An aspartate on a loop of the target, a protease inhibitor I42 family protein from Methanoregula, stood out in the starting complex, where consecutive residues of a nanobody's CDR2 surrounded it with hydrogen bonds. The 114-residue nanobody also covered a neighbouring hydrophobic patch and an asparagine-bearing loop. Every structure and every effect on binding described here came from computation rather than experiment.

Target sequence: MPGIRYSLGENDSGKTIILGKGDIVEINLRWIPGLGFHWVIPVSGCGLELVNAGTFSDGGDFWNNTGHYRVRYRAVSPGTSIIDGKFILSHEGKGDLGFNLTVIVK

Starting nanobody: QVQLVETGGGLVQPGGSLRLSCTASGFDFRNSIMTWYRQAPGKQRELVAVIMYRTRVTNYTDSVRGRFTISRDNTKNMVYLQMNSLKPEDTAVYYCNVFGSDSWGQGTQVTVSS

In silico complex, binder last:
């Protein structure tokens, strides 16, 4: 994908990254289809614009337990953004899996 | 290496019960989300149940809700599926797995037949 500066996974949680205007960060998170679990990804601060988000499987289907939720953000202005995602069951508001990232746009 | 061994399957009449067991190794079981899937003949493998590791939140596919219970024993690295009120449509090979793994055990056959 043209313009992607970083393509990150769960092992990158807790990092700080630097983007220039127009750069895209892509975040790939584990996901299970069905059963009411989903990612909620609040973003605080400024400088990022959501490009797209959706689910995918890398050449297999979701029944083989390897599905992902992918979200992409574009840097649009200088500032600092904090991405703080959690994988939760809708009615419980609870989950054991999270992802956080600090993004500095110059 | 993720390794999963499923046991406890068998032949049972409609309305019967079975308890499946899954012995897990090769990963940090205590900090892993665990799942049960099943695959009926000619069908795709489907997610049946999931259990969290810290909060122990669970959920189930609609067709088994109220009849099946997933549980885990972190001291033994085991996951269980208690299956009650079994129906012919529950006939399948059952598999446990850890969330995000493409490594599968041999599964255990459950057959519900009159």
């Amino acid at each position: 994908m043209p313009g992607i500066r970083y393509s990150l996974g769960e092992n990158d949680s807790g990092k700080t990254i630097i983007l220039g205007k127009g750069d895209i960060v892509e975040i790939n998170l584990r996901w299970i289809p069905g059963l009411g679990f989903h990612w909620v990804i609040p973003v605080s601060g400024c400088g990022l614009e959501l490009v797209n988000a959706g689910t995918f499987s890398d050449g297999g289907d979701f029944w083989n337990n390897t599905g992902h939720y992918r979200v992409r953000y574009r840097a649009v202005s200088p500032g600092t953004s904090i991405i703080d995602g959690k994988f939760i069951l809708s009615h419980e508001g609870k989950g054991d899996l999270g992802f956080n990232l600090t993004v500095i746009v110059k | 290496q993720v390794q999963l061994v499923e046991t406890g399957g068998g032949l049972v009449q409609p309305g019967g019960s079975l308890r499946l067991s899954c012995t897990a190794s090769g990963f940090d079981f205590r900090n892993s989300i665990m799942t049960w899937y099943r695959q009926a003949p000619g069908k795709q493998r489907e997610l049946v149940a999931v259990i969290m590791y810290r909060t122990r939140v669970t959920n189930y596919t609609d067709s088994v809700r109220g009849r099946f219970t997933i549980s885990r024993d972190n001291t033994k690295n085991m996951v269980y599926l208690q299956m009650n009120s079994l129906k012919p449509e529950d006939t399948a090979v059952y598999y446990c797995n850890v969330f995000g793994s493409d490594s599968w055990g041999q599964g255990t056959q459950v057959t519900v037949s009159s």

Residues are numbered sequentially along each chain, without an antibody numbering scheme. All mutations were in the binder and were made on the current lead, initially the starting design.

In round 1, the predicted affinity of T58M+N59F was far lower than that of the current lead. In CDR2, T58 had only grazed target L89, whereas N59 had lain against target L35 and L89 and hydrogen-bonded to the L35 backbone. The variant could not be placed reliably, perhaps because phenylalanine was bulkier and could not form that bond.

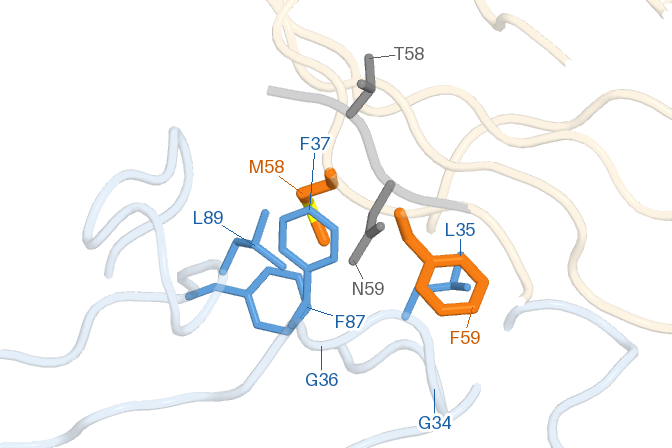
N59F+T58M laid onto the earlier pose near target L35, F37 and L89, with old side chains in gray, new ones in orange and target residues in blue. Dashes in these pictures mark polar contacts in a single prediction; the description keeps to bonds found in a majority of the models.

For V57L+G100Y in round 2, the computed verdict was unfavorable. Leucine at CDR2 position 57 kept target K94 but traded the hydrophobic F37 and L89 for E92, probably a poorer partner. In CDR3, Y100 reached target R30 but lost glycine's backbone bond to N65, and binder F99 lost its bond to R30.

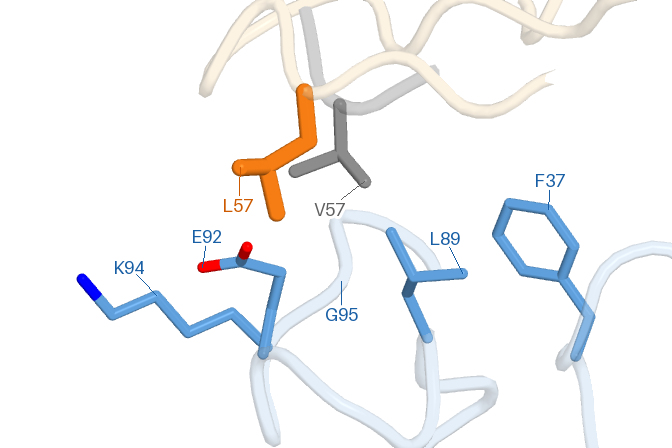
V57L beside target F37, L89, E92 and K94.

Predicted binding strength for T35V+T58M, in round 3, was higher than for the current lead, and both mutations were carried forward. Valine in CDR1 added a glancing contact with target I32, M58 only brushed target L89, and binder R45 lost its packing against target W63. Replacing a hydroxyl with a methyl near I32 may have helped, but the contacts explained little.

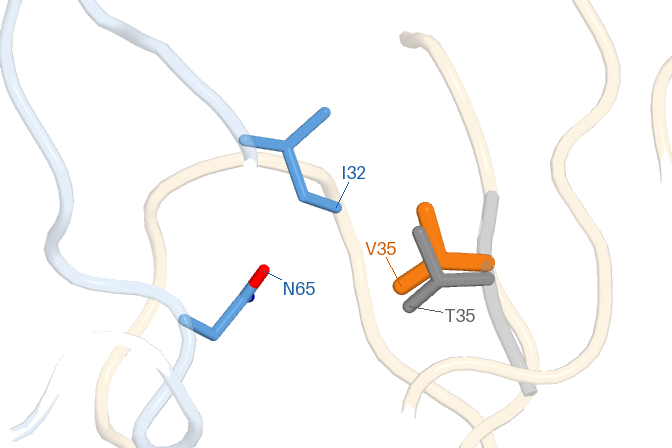
T35V beside target I32 and N65.

In round 4, V35T+R54K+F99L was predicted to disfavor complex formation. Threonine gave up the light touch on target I32, and lysine kept the backbone bond to target D96 without the salt bridge. Leucine in CDR3 still met target R30 and I32 but lost W31, F87, L97 and the bond to R30, suggesting that it was too short to span the patch.

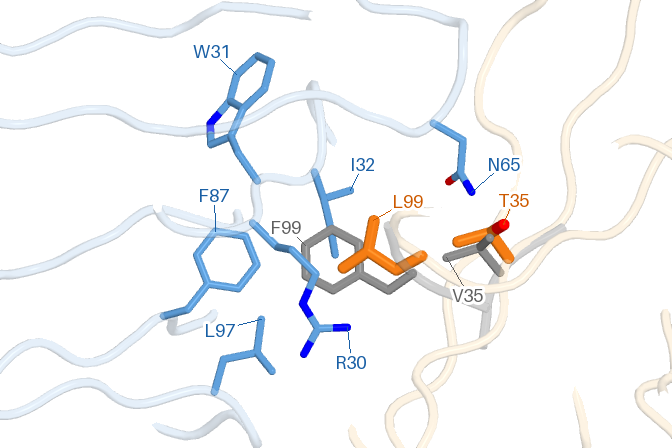
F99L+V35T among target R30, W31, I32, F87 and L97.

The modelled affinity conferred by V35L+F99M+D102Q in round 5 exceeded that of the current lead, which this variant replaced. The longer binder L35 now rested against target I32, flexible M99 preserved the contacts of phenylalanine, and Q102 gained a hydrogen bond to target D58 while staying against T66. Removing a negative charge near D58 plausibly helped, although no mutation was tested alone.

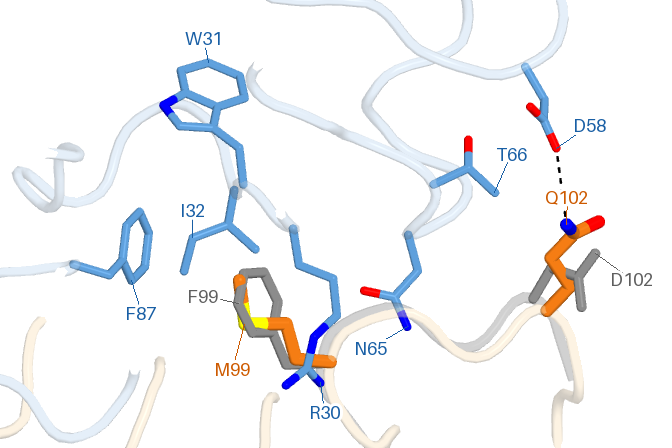
F99M+D102Q with target R30, W31, I32, D58 and T66.

Computationally, the binder carrying Y53Q+V57A in round 6 bound far less favorably than the current lead. Glutamine held target D96 only through its backbone, and binder R54 lost its salt bridge. Alanine, apparently too small, left target F37 and K94 and scarcely reached L89.

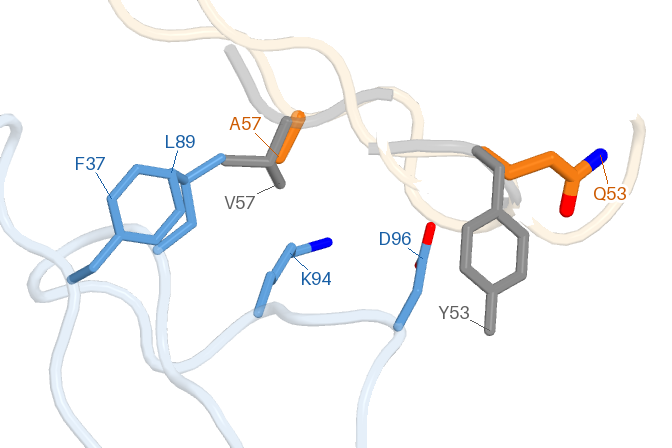
V57A+Y53Q near target F37, L89, K94 and D96.

In round 7, the predicted affinity of Y53I+R54G+R56F was far below that of the current lead. Positions 53 and 54 kept their backbone bonds to target D96 but lost their other contacts with it, and F56 found no stable partner. Backbone bonds alone seemed insufficient to hold the aspartate well.

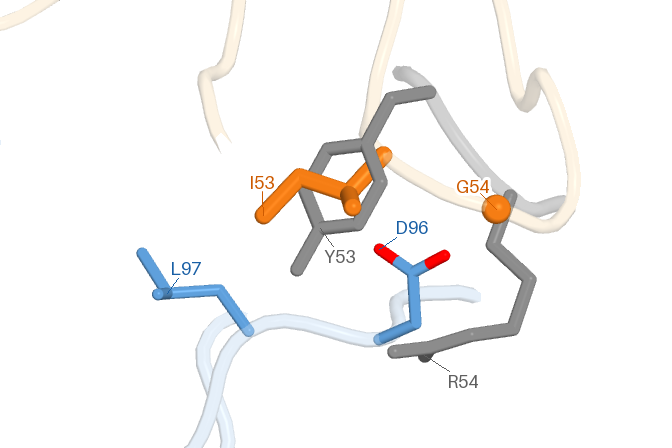
Y53I+R54G beside target D96 and L97.

For V50I+Y53T in round 8, the modelled verdict was unfavorable. Although larger, isoleucine at CDR2 position 50 lost target I32 while keeping target L35 and F37. Threonine still hydrogen-bonded to target D96, but the binder lost the R54 salt bridge and the bond from G100 to target N65.

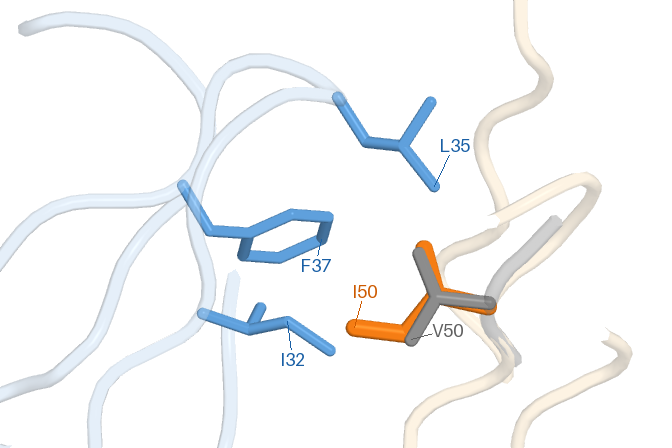
V50I against target I32, L35 and F37.

Computed binding strength for L35R+V50T, in round 9, was far lower than for the current lead, and no dependable binding geometry emerged. Both original side chains had leaned on target I32, so a charge and a hydroxyl there probably carried a heavy cost of shedding water.

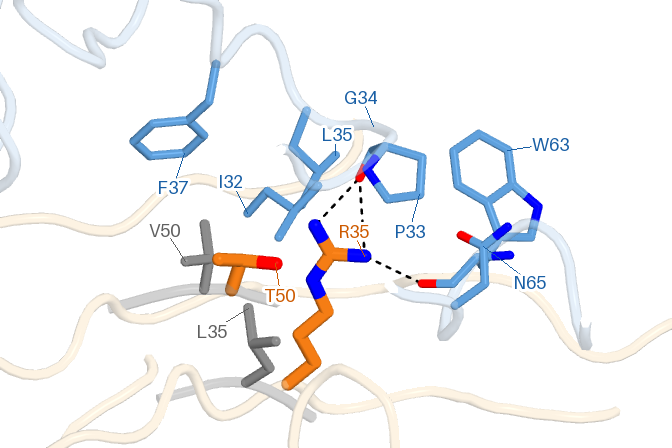
L35R+V50T near target I32, L35, F37 and W63.

In round 10, Y53N+T55S+G100P was predicted to disfavor complex formation strongly. Asparagine lost tyrosine's bond to the target D96 backbone, while serine kept threonine's hydrogen bonds but not its packing. Proline, which has no backbone amide hydrogen, touched target R30 and lost the bond to N65.

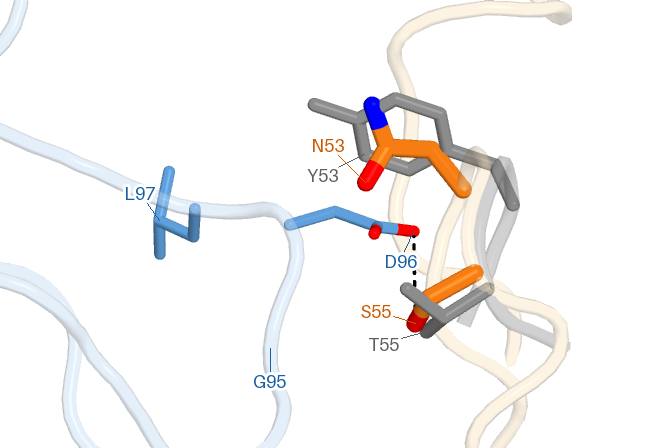
T55S+Y53N around target G95, D96 and L97.

The expected affinity conferred by M58R+G100R in round 11 trailed far behind that of the current lead. R58 remained peripheral, whereas R100 formed a salt bridge with target E10, lay against R30 and still bonded to N65. However, binder M99 and W104 lost their hydrogen bonds to target R30 and N64, respectively, so the new ion pair may have come at its neighbours' expense.

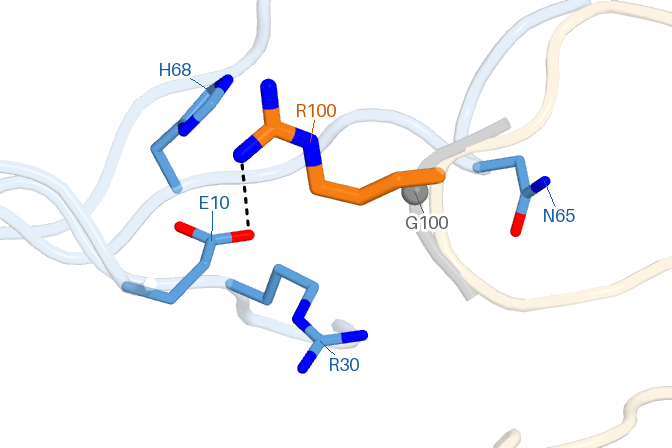
G100R with target E10, R30, N65 and H68.

Computationally, the binder carrying V50G+M58Y in round 12 bound less favorably than the current lead. Glycine reduced valine's hydrophobic packing to a faint contact with target L35, probably leaving a gap, and Y58 merely skimmed target F37 and L89. Binder Y53 and R54 also loosened their hold on target D96.

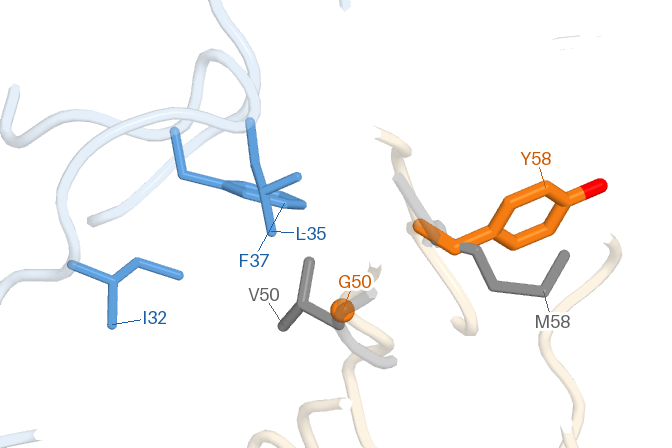
V50G+M58Y with target I32, L35 and F37.

In round 13, the predicted affinity of V50S+R54G was far lower than that of the current lead, and its placement was uncertain. The mutations removed both the valine that had covered target I32, L35 and F37 and the arginine that had paired with D96, and either loss could have contributed.

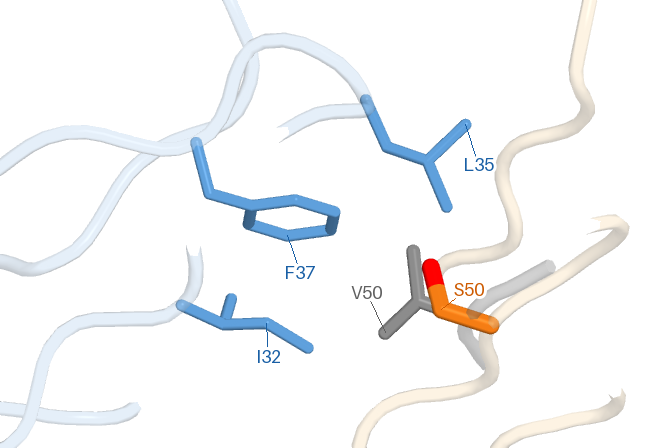
V50S near target I32, L35 and F37.

For G100Q+S101P in round 14, the computed verdict was strongly unfavorable. Both CDR3 positions lost their backbone bonds to target N65, and framework Y37 lost its hydrogen bond to the same residue. Like the earlier replacements of G100, glutamine lay against target R30, suggesting that a side chain here disturbed the seating of the loop.

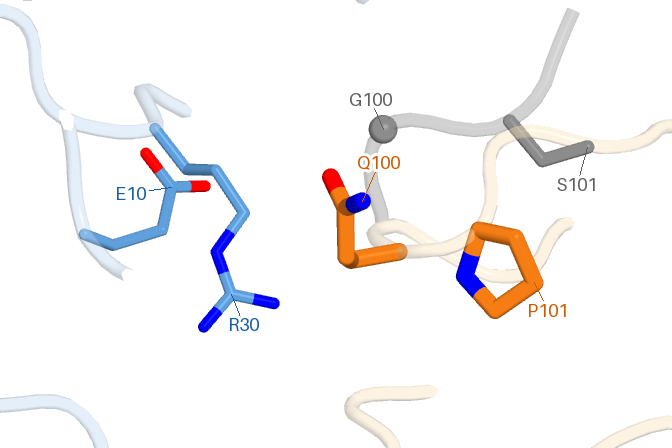
G100Q+S101P near target E10 and R30, with the old binder laid onto the new pose.

Modelled binding strength for M52L+T55S+M99L, in round 15, was far below that of the current lead. Binder M52 had contacted target F37, G95 and D96, but without a credible arrangement for the variant, its contacts could not be read. The packing lost earlier with S55 and L99 offered a possible explanation.

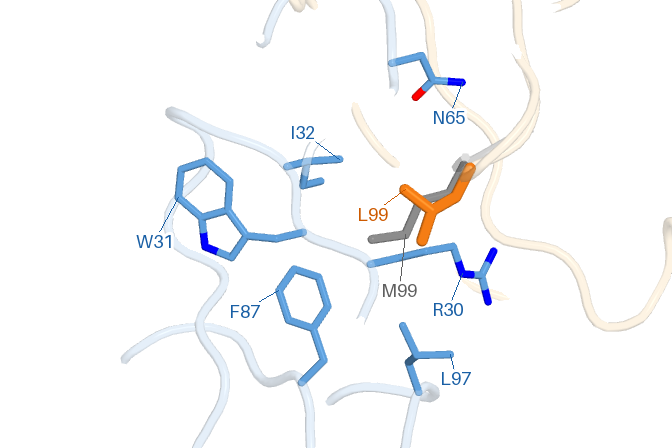
M99L laid onto the earlier pose among target R30, W31, I32, F87 and L97.

In round 16, M52L+Y53P was predicted to disfavor complex formation greatly. Leucine kept target F37 and D96 but lost G95. Proline forfeited the backbone bond from position 53 to target D96, consistent with its missing amide hydrogen, and binder R54 exchanged its salt bridge for other contacts with that aspartate.

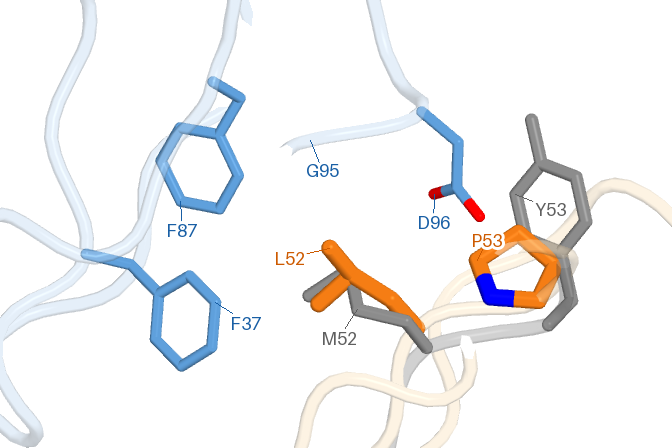
M52L+Y53P beside target F37, F87, G95 and D96.

The computed affinity conferred by V50W+M52H+S101L in round 17 fell far short of that of the current lead, and no trustworthy complex was obtained. Tryptophan may have crowded the surface around target F37 that valine had fitted, although the more polar H52, or L101 beside target N65, could also have been responsible.

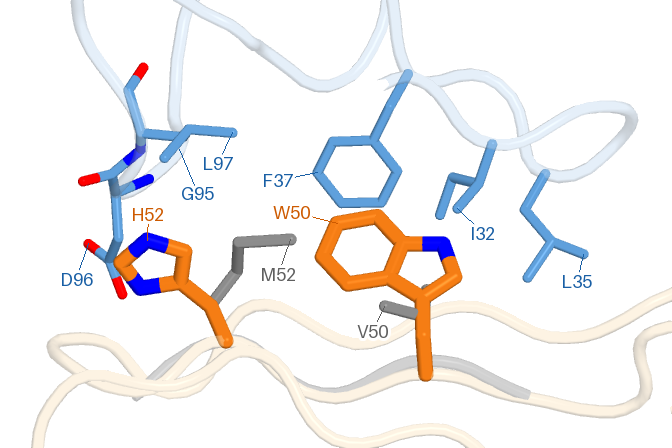
V50W+M52H laid onto the earlier pose near target I32, L35, F37 and D96.

Computationally, the binder carrying Y53R+S101A+Q102R in round 18 bound comparably to the current lead, which was retained. R53 and A101 kept their backbone bonds to target D96 and N65, respectively, and R102 formed a salt bridge with target D58 while leaving T66. That ion pair may have offset weaker contact at D96, where binder R54 lost its salt bridge and T55 a hydrogen bond.

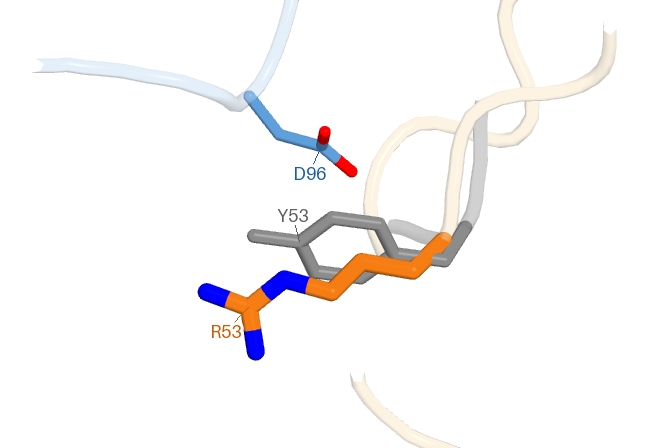
Y53R beside target D96.

In round 19, the predicted affinity of I33W+V50W+R54F was far lower than that of the current lead, and the variant's position was unresolved. I33 in CDR1 had rested on target L97. Tryptophans there and at position 50 probably overfilled the interface, while phenylalanine could not replace arginine's charge beside target D96.

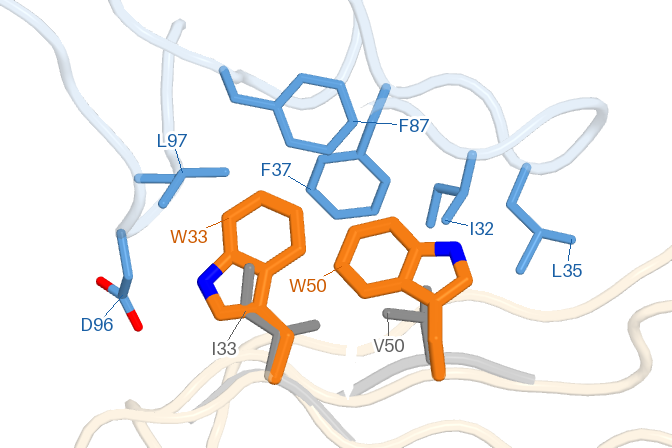
V50W+I33W laid onto the earlier pose near target I32, L35, F37 and L97.

The best design overall came from round 5. It carried T35L+T58M+F99M+D102Q relative to the start and was predicted to bind far better, with a confidently modelled interface.

Final sequence: QVQLVETGGGLVQPGGSLRLSCTASGFDFRNSIMLWYRQAPGKQRELVAVIMYRTRVMNYTDSVRGRFTISRDNTKNMVYLQMNSLKPEDTAVYYCNVMGSQSWGQGTQVTVSS

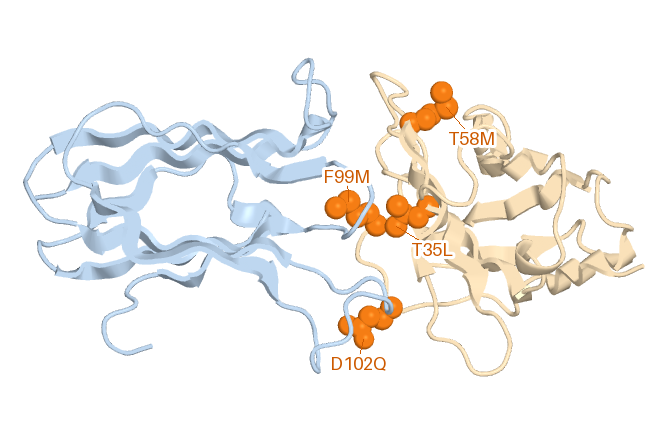
The whole final complex, with the target in pale blue, the binder in pale orange and side chains that differ from the start as orange spheres.

Taken together, the predictions favored a binder that surrounded target D96 with the backbone of positions 53 to 55, supported by tyrosine, arginine and threonine side chains. Over the target's hydrophobic patch of I32, L35, F37, F87, L89 and L97, they favored medium-sized nonpolar residues: isoleucine at binder position 33, leucine at 35, valine at 50 and 57, and methionine at 52 and 99, with N59 bonding to the target backbone alongside. Target W63, N64 and N65 were best met by the existing framework and an undisturbed CDR3 backbone with glycine at 100, while target D58 appeared to suit glutamine, or possibly arginine, at 102. Because mutations came in groups, individual preferences remained inferences, but the predictions argued against proline at 53, 100 or 101, any tested side chain at 100, an aromatic residue at 59, leucine at 99, and charged, polar, very small or bulky replacements in the middle of the hydrophobic patch.